The target is a bacterial GCN5-related N-acetyltransferase: MTYVREGRPEETAELTGLALRSKAHWGYDEAFMAACRDELTVTPDDMAHGRTVVAEQDGRILGFTTLAGEPPEGALAMMFVEPDAIGRGVGRLLFEHTVARARRSGFVRLTIDADPNAESFYTAMGAVRIGSTPSGSVPGRALPLLELGLVGRRAD

The starting design is a 66-residue minibinder: MSEEDRRRLERYRELLEELVKELLRRGAIRKTVMFEVRRFLRRENPGELADKLFEIYNELYRKYKR

Predicted complex (target, then binder):
Amino acid sequence: MTYVREGRPEETAELTGLALRSKAHWGYDEAFMAACRDELTVTPDDMAHGRTVVAEQDGRILGFTTLAGEPPEGALAMMFVEPDAIGRGVGRLLFEHTVARARRSGFVRLTIDADPNAESFYTAMGAVRIGSTPSGSVPGRALPLLELGLVGRRAD
Amino acid sequence: MSEEDRRRLERYRELLEELVKELLRRGAIRKTVMFEVRRFLRRENPGELADKLFEIYNELYRKYKR
């Protein structure tokens, strides 16, 4: 039984490890991973106020998300799933839960700096590519910039 | 790059450097600050210039976080 719950401050190292494994799964080399390490580090502040939620099954964390920013506009700053849990619906579960939390918190829009390898997942979930943005960690690299509107169904 | 863009980059570089130092001193949440800085730069500047300024912010952050 997989369920979503708030992350706990003592879990930052575990979530950092998960983020590193998940990112490396796409085949990035050591130099690239080293450049991203700071960005992939989860801190206690990331855990505050329900910003980070985890998907747990049988006592094991399979993935997590982190929200950044303050209403009305924010970002889905992190979303990572264990490599051995990919394809089991964990990403969708986390995304849907996180969007619901963002709506309840007053967000009307989220941006996503998407890893190119994950862009199709986000667009399938309703995000729209609005451009690109410079990588925060890797000089010269640009990432897909996606946007998810949270003010749901006023326009049919 | 226009002369106006160069002057704007110079003004911003000094401001962004002071901002980065203060954020690091305070231990600010990197992910939230990065999002907010980008949003601010995009609101106040044309898209291409905003991207260059965001690259400068990130460069300064990497320089000083050591």

The site on the target includes helix residues D38, E39, D45 and D46, a strand surface carrying E73 to M78 and D113, and the stretch from T133 to G140. The binder meets it mainly with its second helix, the loop just before it, and its third helix. All structures and binding changes here come from computer modelling, with nothing measured. Each design is compared with the parent sequence, meaning the best one so far.

The thing to know about I29D+P46S is that it strengthens the predicted interaction, so it becomes the parent sequence. In the binder's loop, I29 only rests against target D45. Aspartate keeps that contact and adds a salt bridge to target R51, although it also sits near the like charge of target D46. Binder position 46 has no lasting contact before or after. The salt bridge is a plausible source of the gain, but the pose also shifts and neither mutation is tested alone.

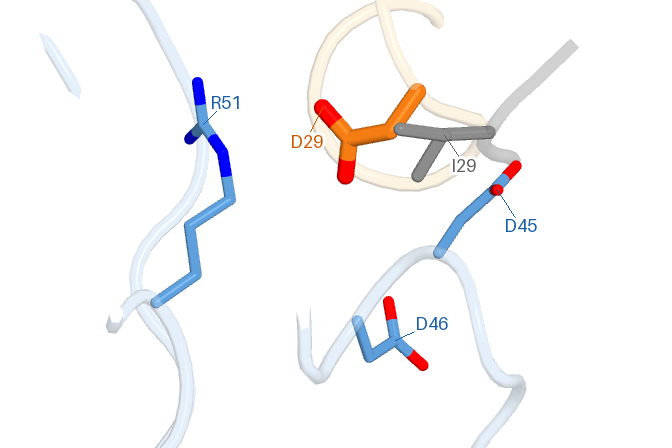
I29D beside target D45, D46 and R51, with the old side chain gray, the new one orange and target residues blue. Dashes in these pictures mark polar contacts in a single prediction; the discussion ignores those that don't recur across predictions.

When R39A+R42N+F54M is introduced, the modelled complex is much weaker. In the parent sequence, binder R39 pairs with target E73, R42 lies against target L145, and F54 covers target P134 and G136. The mutant cannot be placed reliably, so there are no new contacts to read and no way to divide the blame.

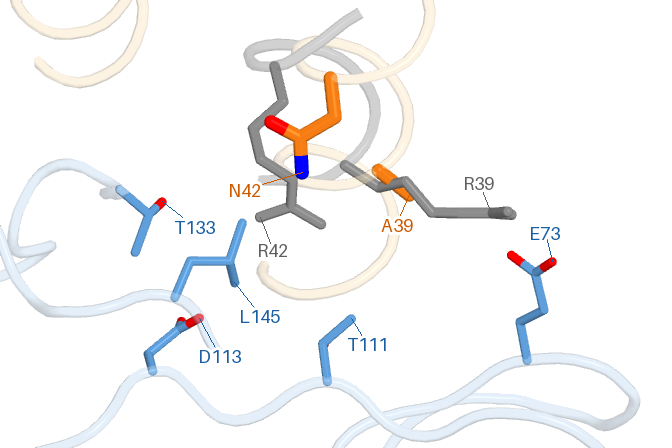
R42N and R39A with target E73, T111, D113, T133 and L145.

Carrying R38I, the binder is expected to bind far more weakly. R38, on its second helix, forms a salt bridge with target D113 and hydrogen bonds to target T133 and the backbone of P134 and S135. An isoleucine side chain can do none of this, which probably explains why no dependable pose emerges.

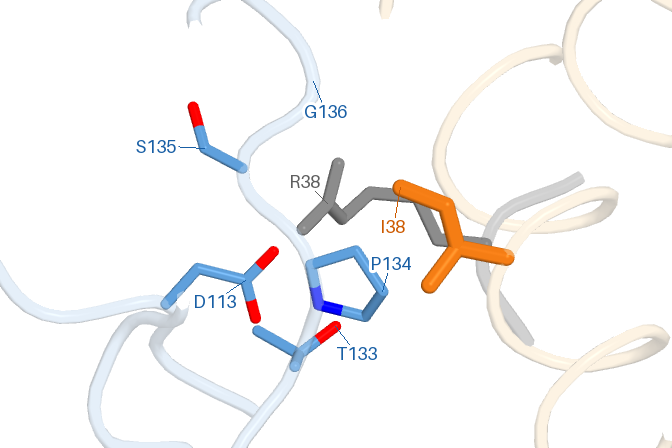
R38I with target D113 and T133 to G136.

Predicted binding after D29Q+F35I deteriorates sharply, again with no trustworthy pose. Glutamine removes the charge that pairs with target R51. Isoleucine replaces the second-helix ring that lies across target G69, E73, G74 and A75. Glycine and alanine leave a shallow surface that plausibly suits a flat ring, but either mutation could be responsible.

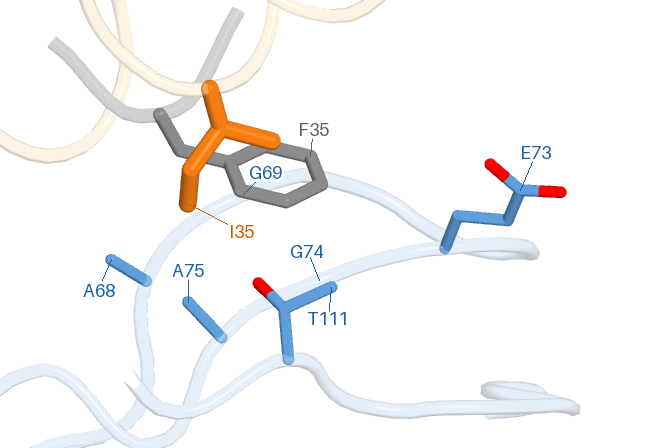
F35I with target A68, G69, E73, G74, A75 and T111.

On its own, F54S weakens the predicted interaction. The phenylalanine on the binder's third helix covers target P134 and G136, whereas serine only grazes P134. A new salt bridge from binder K65 to target D38 does not make up the difference. The inference is that this patch needs a sizeable nonpolar side chain over it.

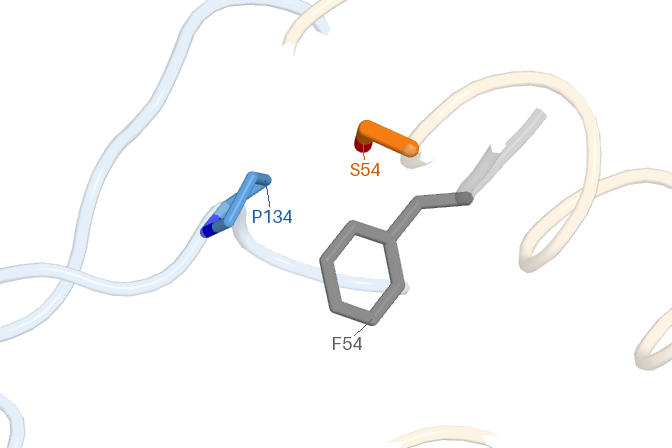
F54S near target P134, with the old binder laid onto the new pose.

With R30M+F35Y+R38K, the computed complex is weaker. Binder R30 hardly reaches target D38, and M30 instead makes a backbone hydrogen bond to target D45. Y35 covers the same residues as F35. K38 keeps the salt bridge to target D113 but drops arginine's hydrogen bonds, while binder R42 picks up target D113 and T133. Binder D29 also ends up near the negative charge of target D45. Any of the mutations could account for the loss.

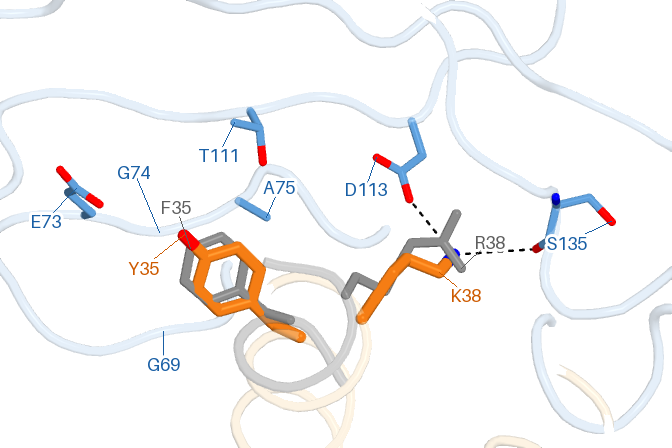
F35Y and R38K with target G69, E73 to A75, T111, D113 and S135.

Carrying A28L, the binder is probably stronger, and this becomes the parent sequence. The alanine in the binder's loop makes no lasting contact, while leucine reaches target E70. Binder R26 also gains a salt bridge to E70, and D29 settles against target R51. The larger side chain may help seat this edge of the interface.

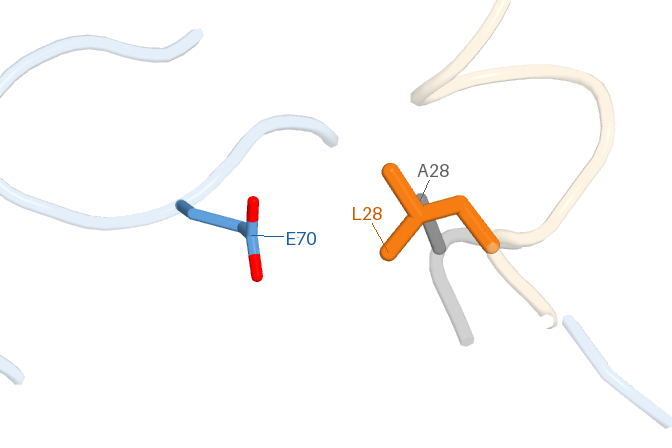
A28L beside target E70.

After K31N+L41V+N58K, modelled binding deteriorates. K31, early in the binder's second helix, pairs with target D46, hydrogen bonds to the backbone of target T41, and lies against A77 and M78. Asparagine keeps a hydrogen bond to D46 and contact with A77, but loses the charge, T41 and M78. Binder position 41 stays out of contact, and K58 gains a hydrogen bond to the backbone of target G136. Binder R30 takes over the links to T41 and D46, so lost contact with M78 is a reasonable suspect, though unproven.

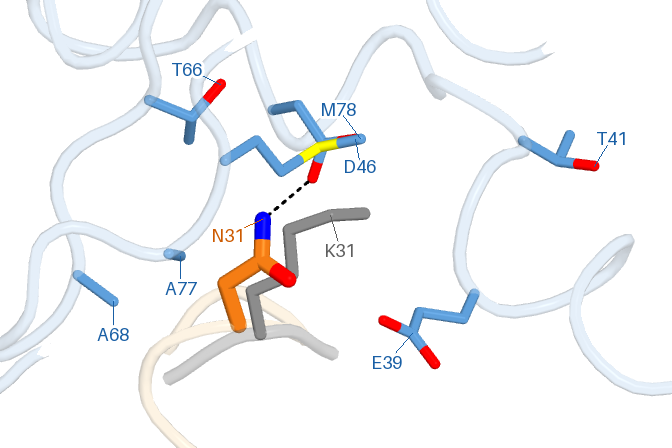
K31N with target E39, T41, D46, T66, A68, A77 and M78.

The thing to know about R39M+D51G is that it weakens the predicted interaction. Methionine gives up the salt bridge to target E73 and only brushes that residue. On the binder's third helix, D51 touches target P139 and hydrogen bonds to the backbone of G140, and glycine loses both. Glycine also tends to destabilize helices, so each mutation has a plausible cost.

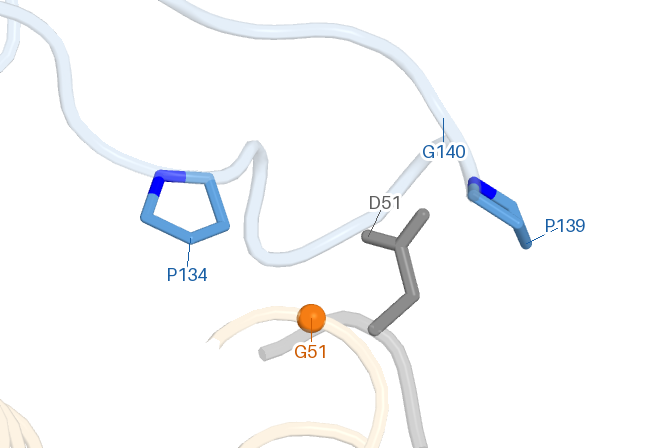
D51G with target P134, P139 and G140.

When D29F+K31G+K63R is introduced, the modelled complex is far weaker. F29 trades the salt bridge with target R51 for contact with target T41 and T43. G31 has no side chain to reach target A77 and M78 or pair with D46, and binder position 63 stays off the interface. The pose shifts, and binder R26 and T32 lose target E70 and G69 respectively. Stripping neighbouring anchors together probably unseats this end of the binder.

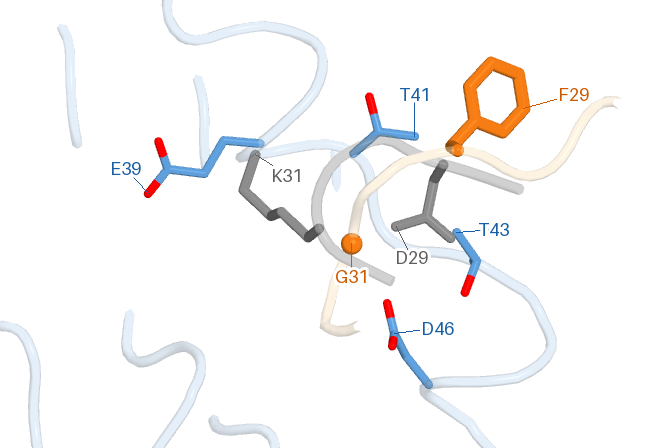
K31G and D29F with target E39, T41, T43 and D46, the old binder laid onto the new pose.

Carrying F54M+E55Q, the binder is likely stronger, and both mutations pass into the parent sequence. Methionine still covers target P134 and G136, so an aromatic ring appears unnecessary there. Binder E55 has no lasting contact, whereas Q55 meets target P139, and binder N58 gains a hydrogen bond to the backbone of G136. The third helix may fit this stretch better, although binder D51 loses P139 and neither mutation can be credited alone.

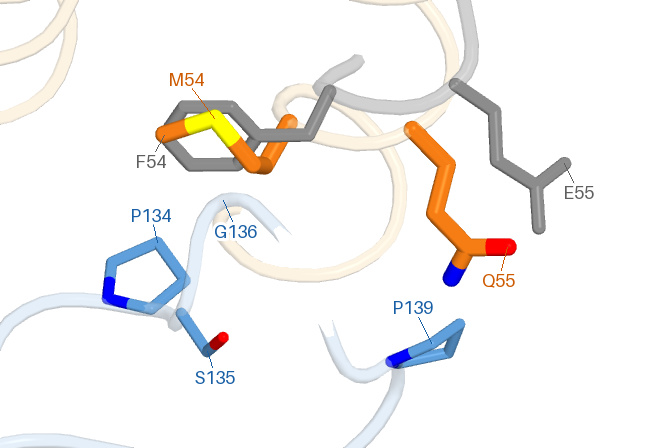
F54M and E55Q with target P134, S135, G136 and P139.

Predicted binding after L28A+R38Q falls steeply. Reverting to alanine removes a now light contact with target E70, and the salt bridge from binder R26 goes too. Q38 keeps the hydrogen bonds to target T133 and P134 but loses D113. This suggests that hydrogen bonding does not replace the charge, though undoing a helpful mutation probably contributes.

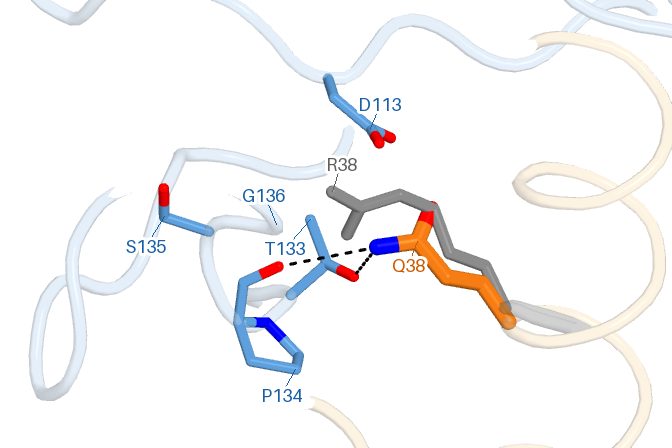
R38Q with target D113 and T133 to G136.

By itself, R38Y greatly weakens the computed interaction. Tyrosine still touches target D113 and finds a hydrogen bond to the backbone of target G136, but the salt bridge and arginine's own hydrogen bonds are gone. Simply filling the space beside the aspartate seems insufficient.

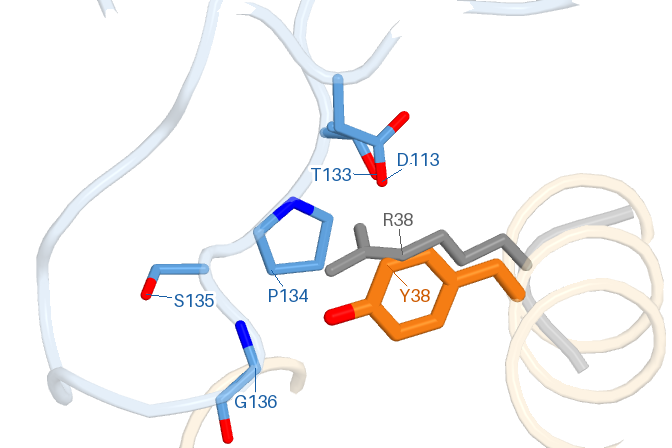
R38Y with target D113 and T133 to G136.

When D29N is introduced, the predicted complex is weaker. Asparagine stays against target D45 and turns the unfavorable approach to target D46 into a hydrogen bond, but it loses the salt bridge to target R51. Since the side chains are nearly the same shape, the inference is that pairing with R51 is worth more than the nearby repulsion costs.

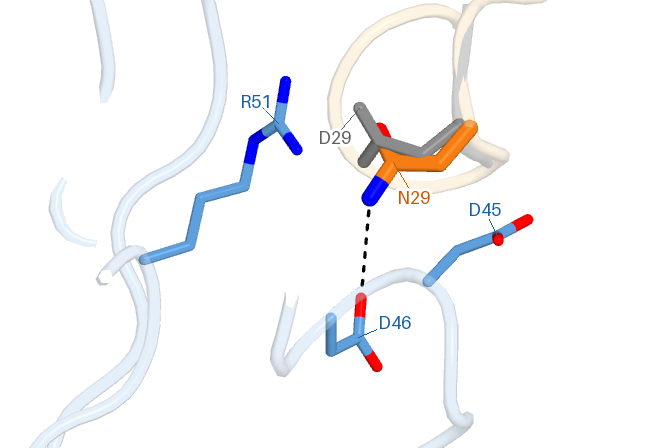
D29N with target D45, D46 and R51.

Carrying R26L+F35W+R39I, the binder is expected to be much weaker. L26, on its first helix, loses the salt bridge to target E70. I39 loses the one to target E73 and touches G74 instead. W35 leaves target E73 and G74, lying against A68, A75, A77 and D113 in a different overall pose. The lost charges, the larger ring or both may be responsible.

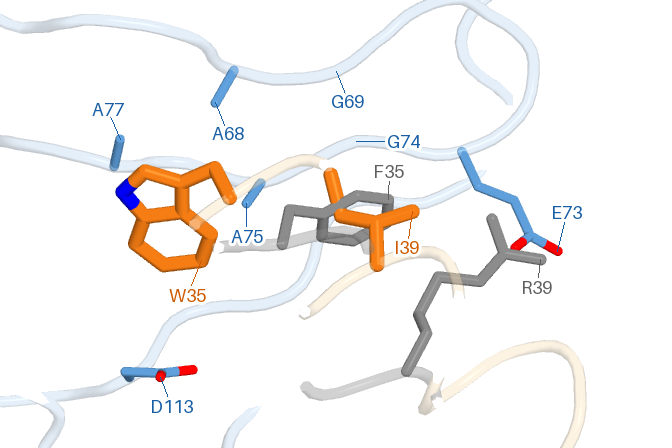
F35W and R39I with target A68, G69, E73 to A75, A77 and D113.

Modelled binding after K31N+R38M deteriorates. N31 again keeps target D46 and A77 without reaching M78 or T41. M38 rests on target P134 but loses the salt bridge to D113 and the hydrogen bonds. The drop is milder than with other uncharged residues at binder position 38, and the contacts do not clearly explain why.

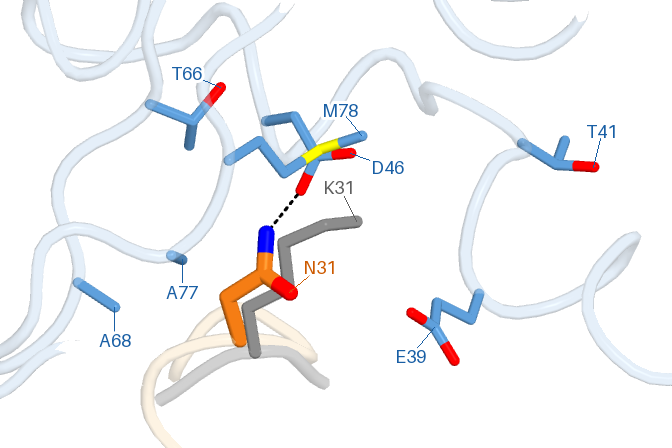
K31N with target E39, T41, D46, T66, A68, A77 and M78.

The thing to know about A50V is that it greatly weakens the predicted interaction. Both alanine and valine touch target P134 from the binder's third helix, so the visible damage is elsewhere. Binder M54 loses P134, R39 loses its salt bridge to target E73, and R38 no longer lies closely against D113. The branched side chain probably crowds a tight spot and pushes its neighbours off the target.

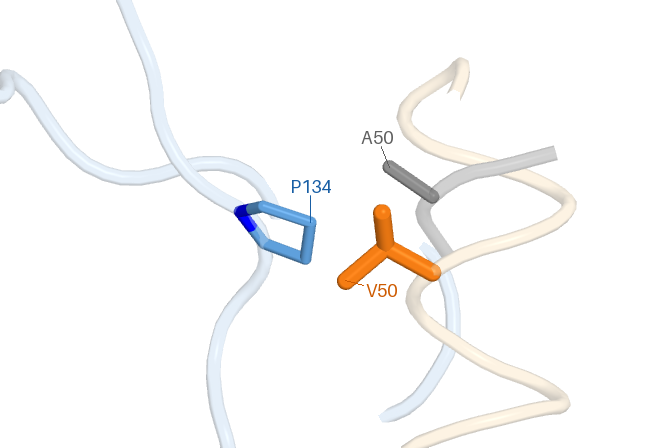
A50V beside target P134.

When Y12L+K31H+R38K is introduced, the modelled complex is tighter, and it becomes the parent sequence. Binder position 12 has no lasting target contact either way. H31 hydrogen bonds to target D46 and, unlike asparagine, keeps both A77 and M78, while binder R30 supplies the salt bridge to D46. K38 retains the salt bridge to target D113 and the hydrogen bond to the P134 backbone. Binder D29 moves clear of D46 while holding target R51. That rearrangement may help, but no mutation is isolated, and R38K also appears in an earlier, weaker design.

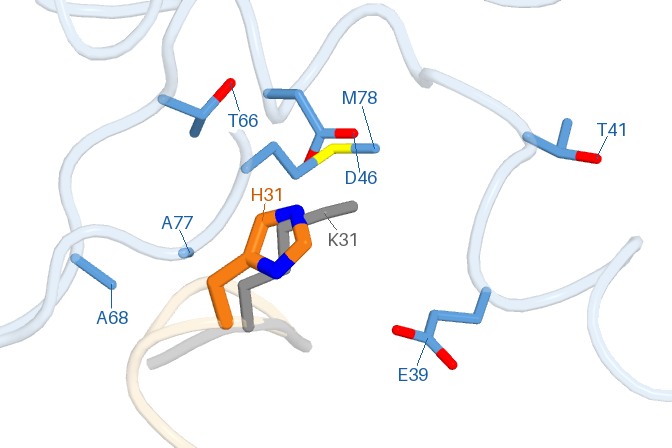
K31H with target E39, T41, D46, T66, A68, A77 and M78.

This last design is the best overall, with a confidently modelled interface and far better predicted binding than the start. It carries Y12L+A28L+I29D+K31H+R38K+P46S+F54M+E55Q: MSEEDRRRLERLRELLEELVKELLRRGLDRHTVMFEVKRFLRRENSGELADKLMQIYNELYRKYKR

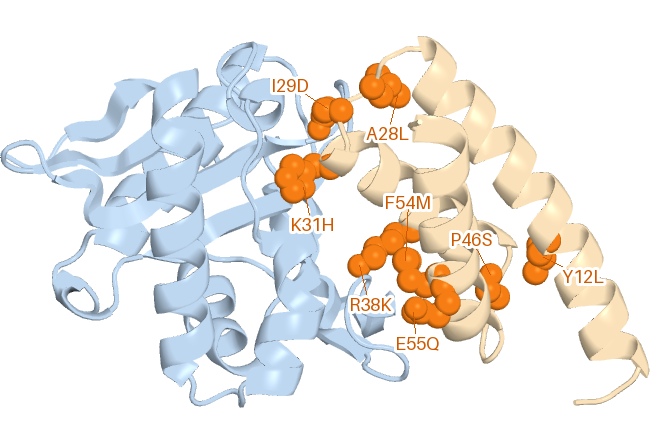
The final complex, with the target pale blue, the binder pale orange and side chains that differ from the start as orange spheres.

For this target, the predictions favor a positive side chain at binder position 38, arginine or lysine, facing target D113, and an aspartate at 29 facing target R51. Binder position 31 does best with lysine or histidine, which offer a polar group to target D46 while reaching A77 and M78. The favored designs also keep binder R26 and R39 against target E70 and E73, and F35 over target E73 to A75, although those positions are only changed in combinations.

Leucine is preferred to alanine at binder position 28. Along the target's P134 to G140 stretch, the predictions favor a small binder residue at 50 and a substantial nonpolar one, methionine or phenylalanine, at 54, with D51, Q55 and N58 making the surrounding contacts in the best design. They argue against neutralizing binder positions 29 or 38, shortening 31 to asparagine or glycine, putting serine at 54, and enlarging 50 to valine.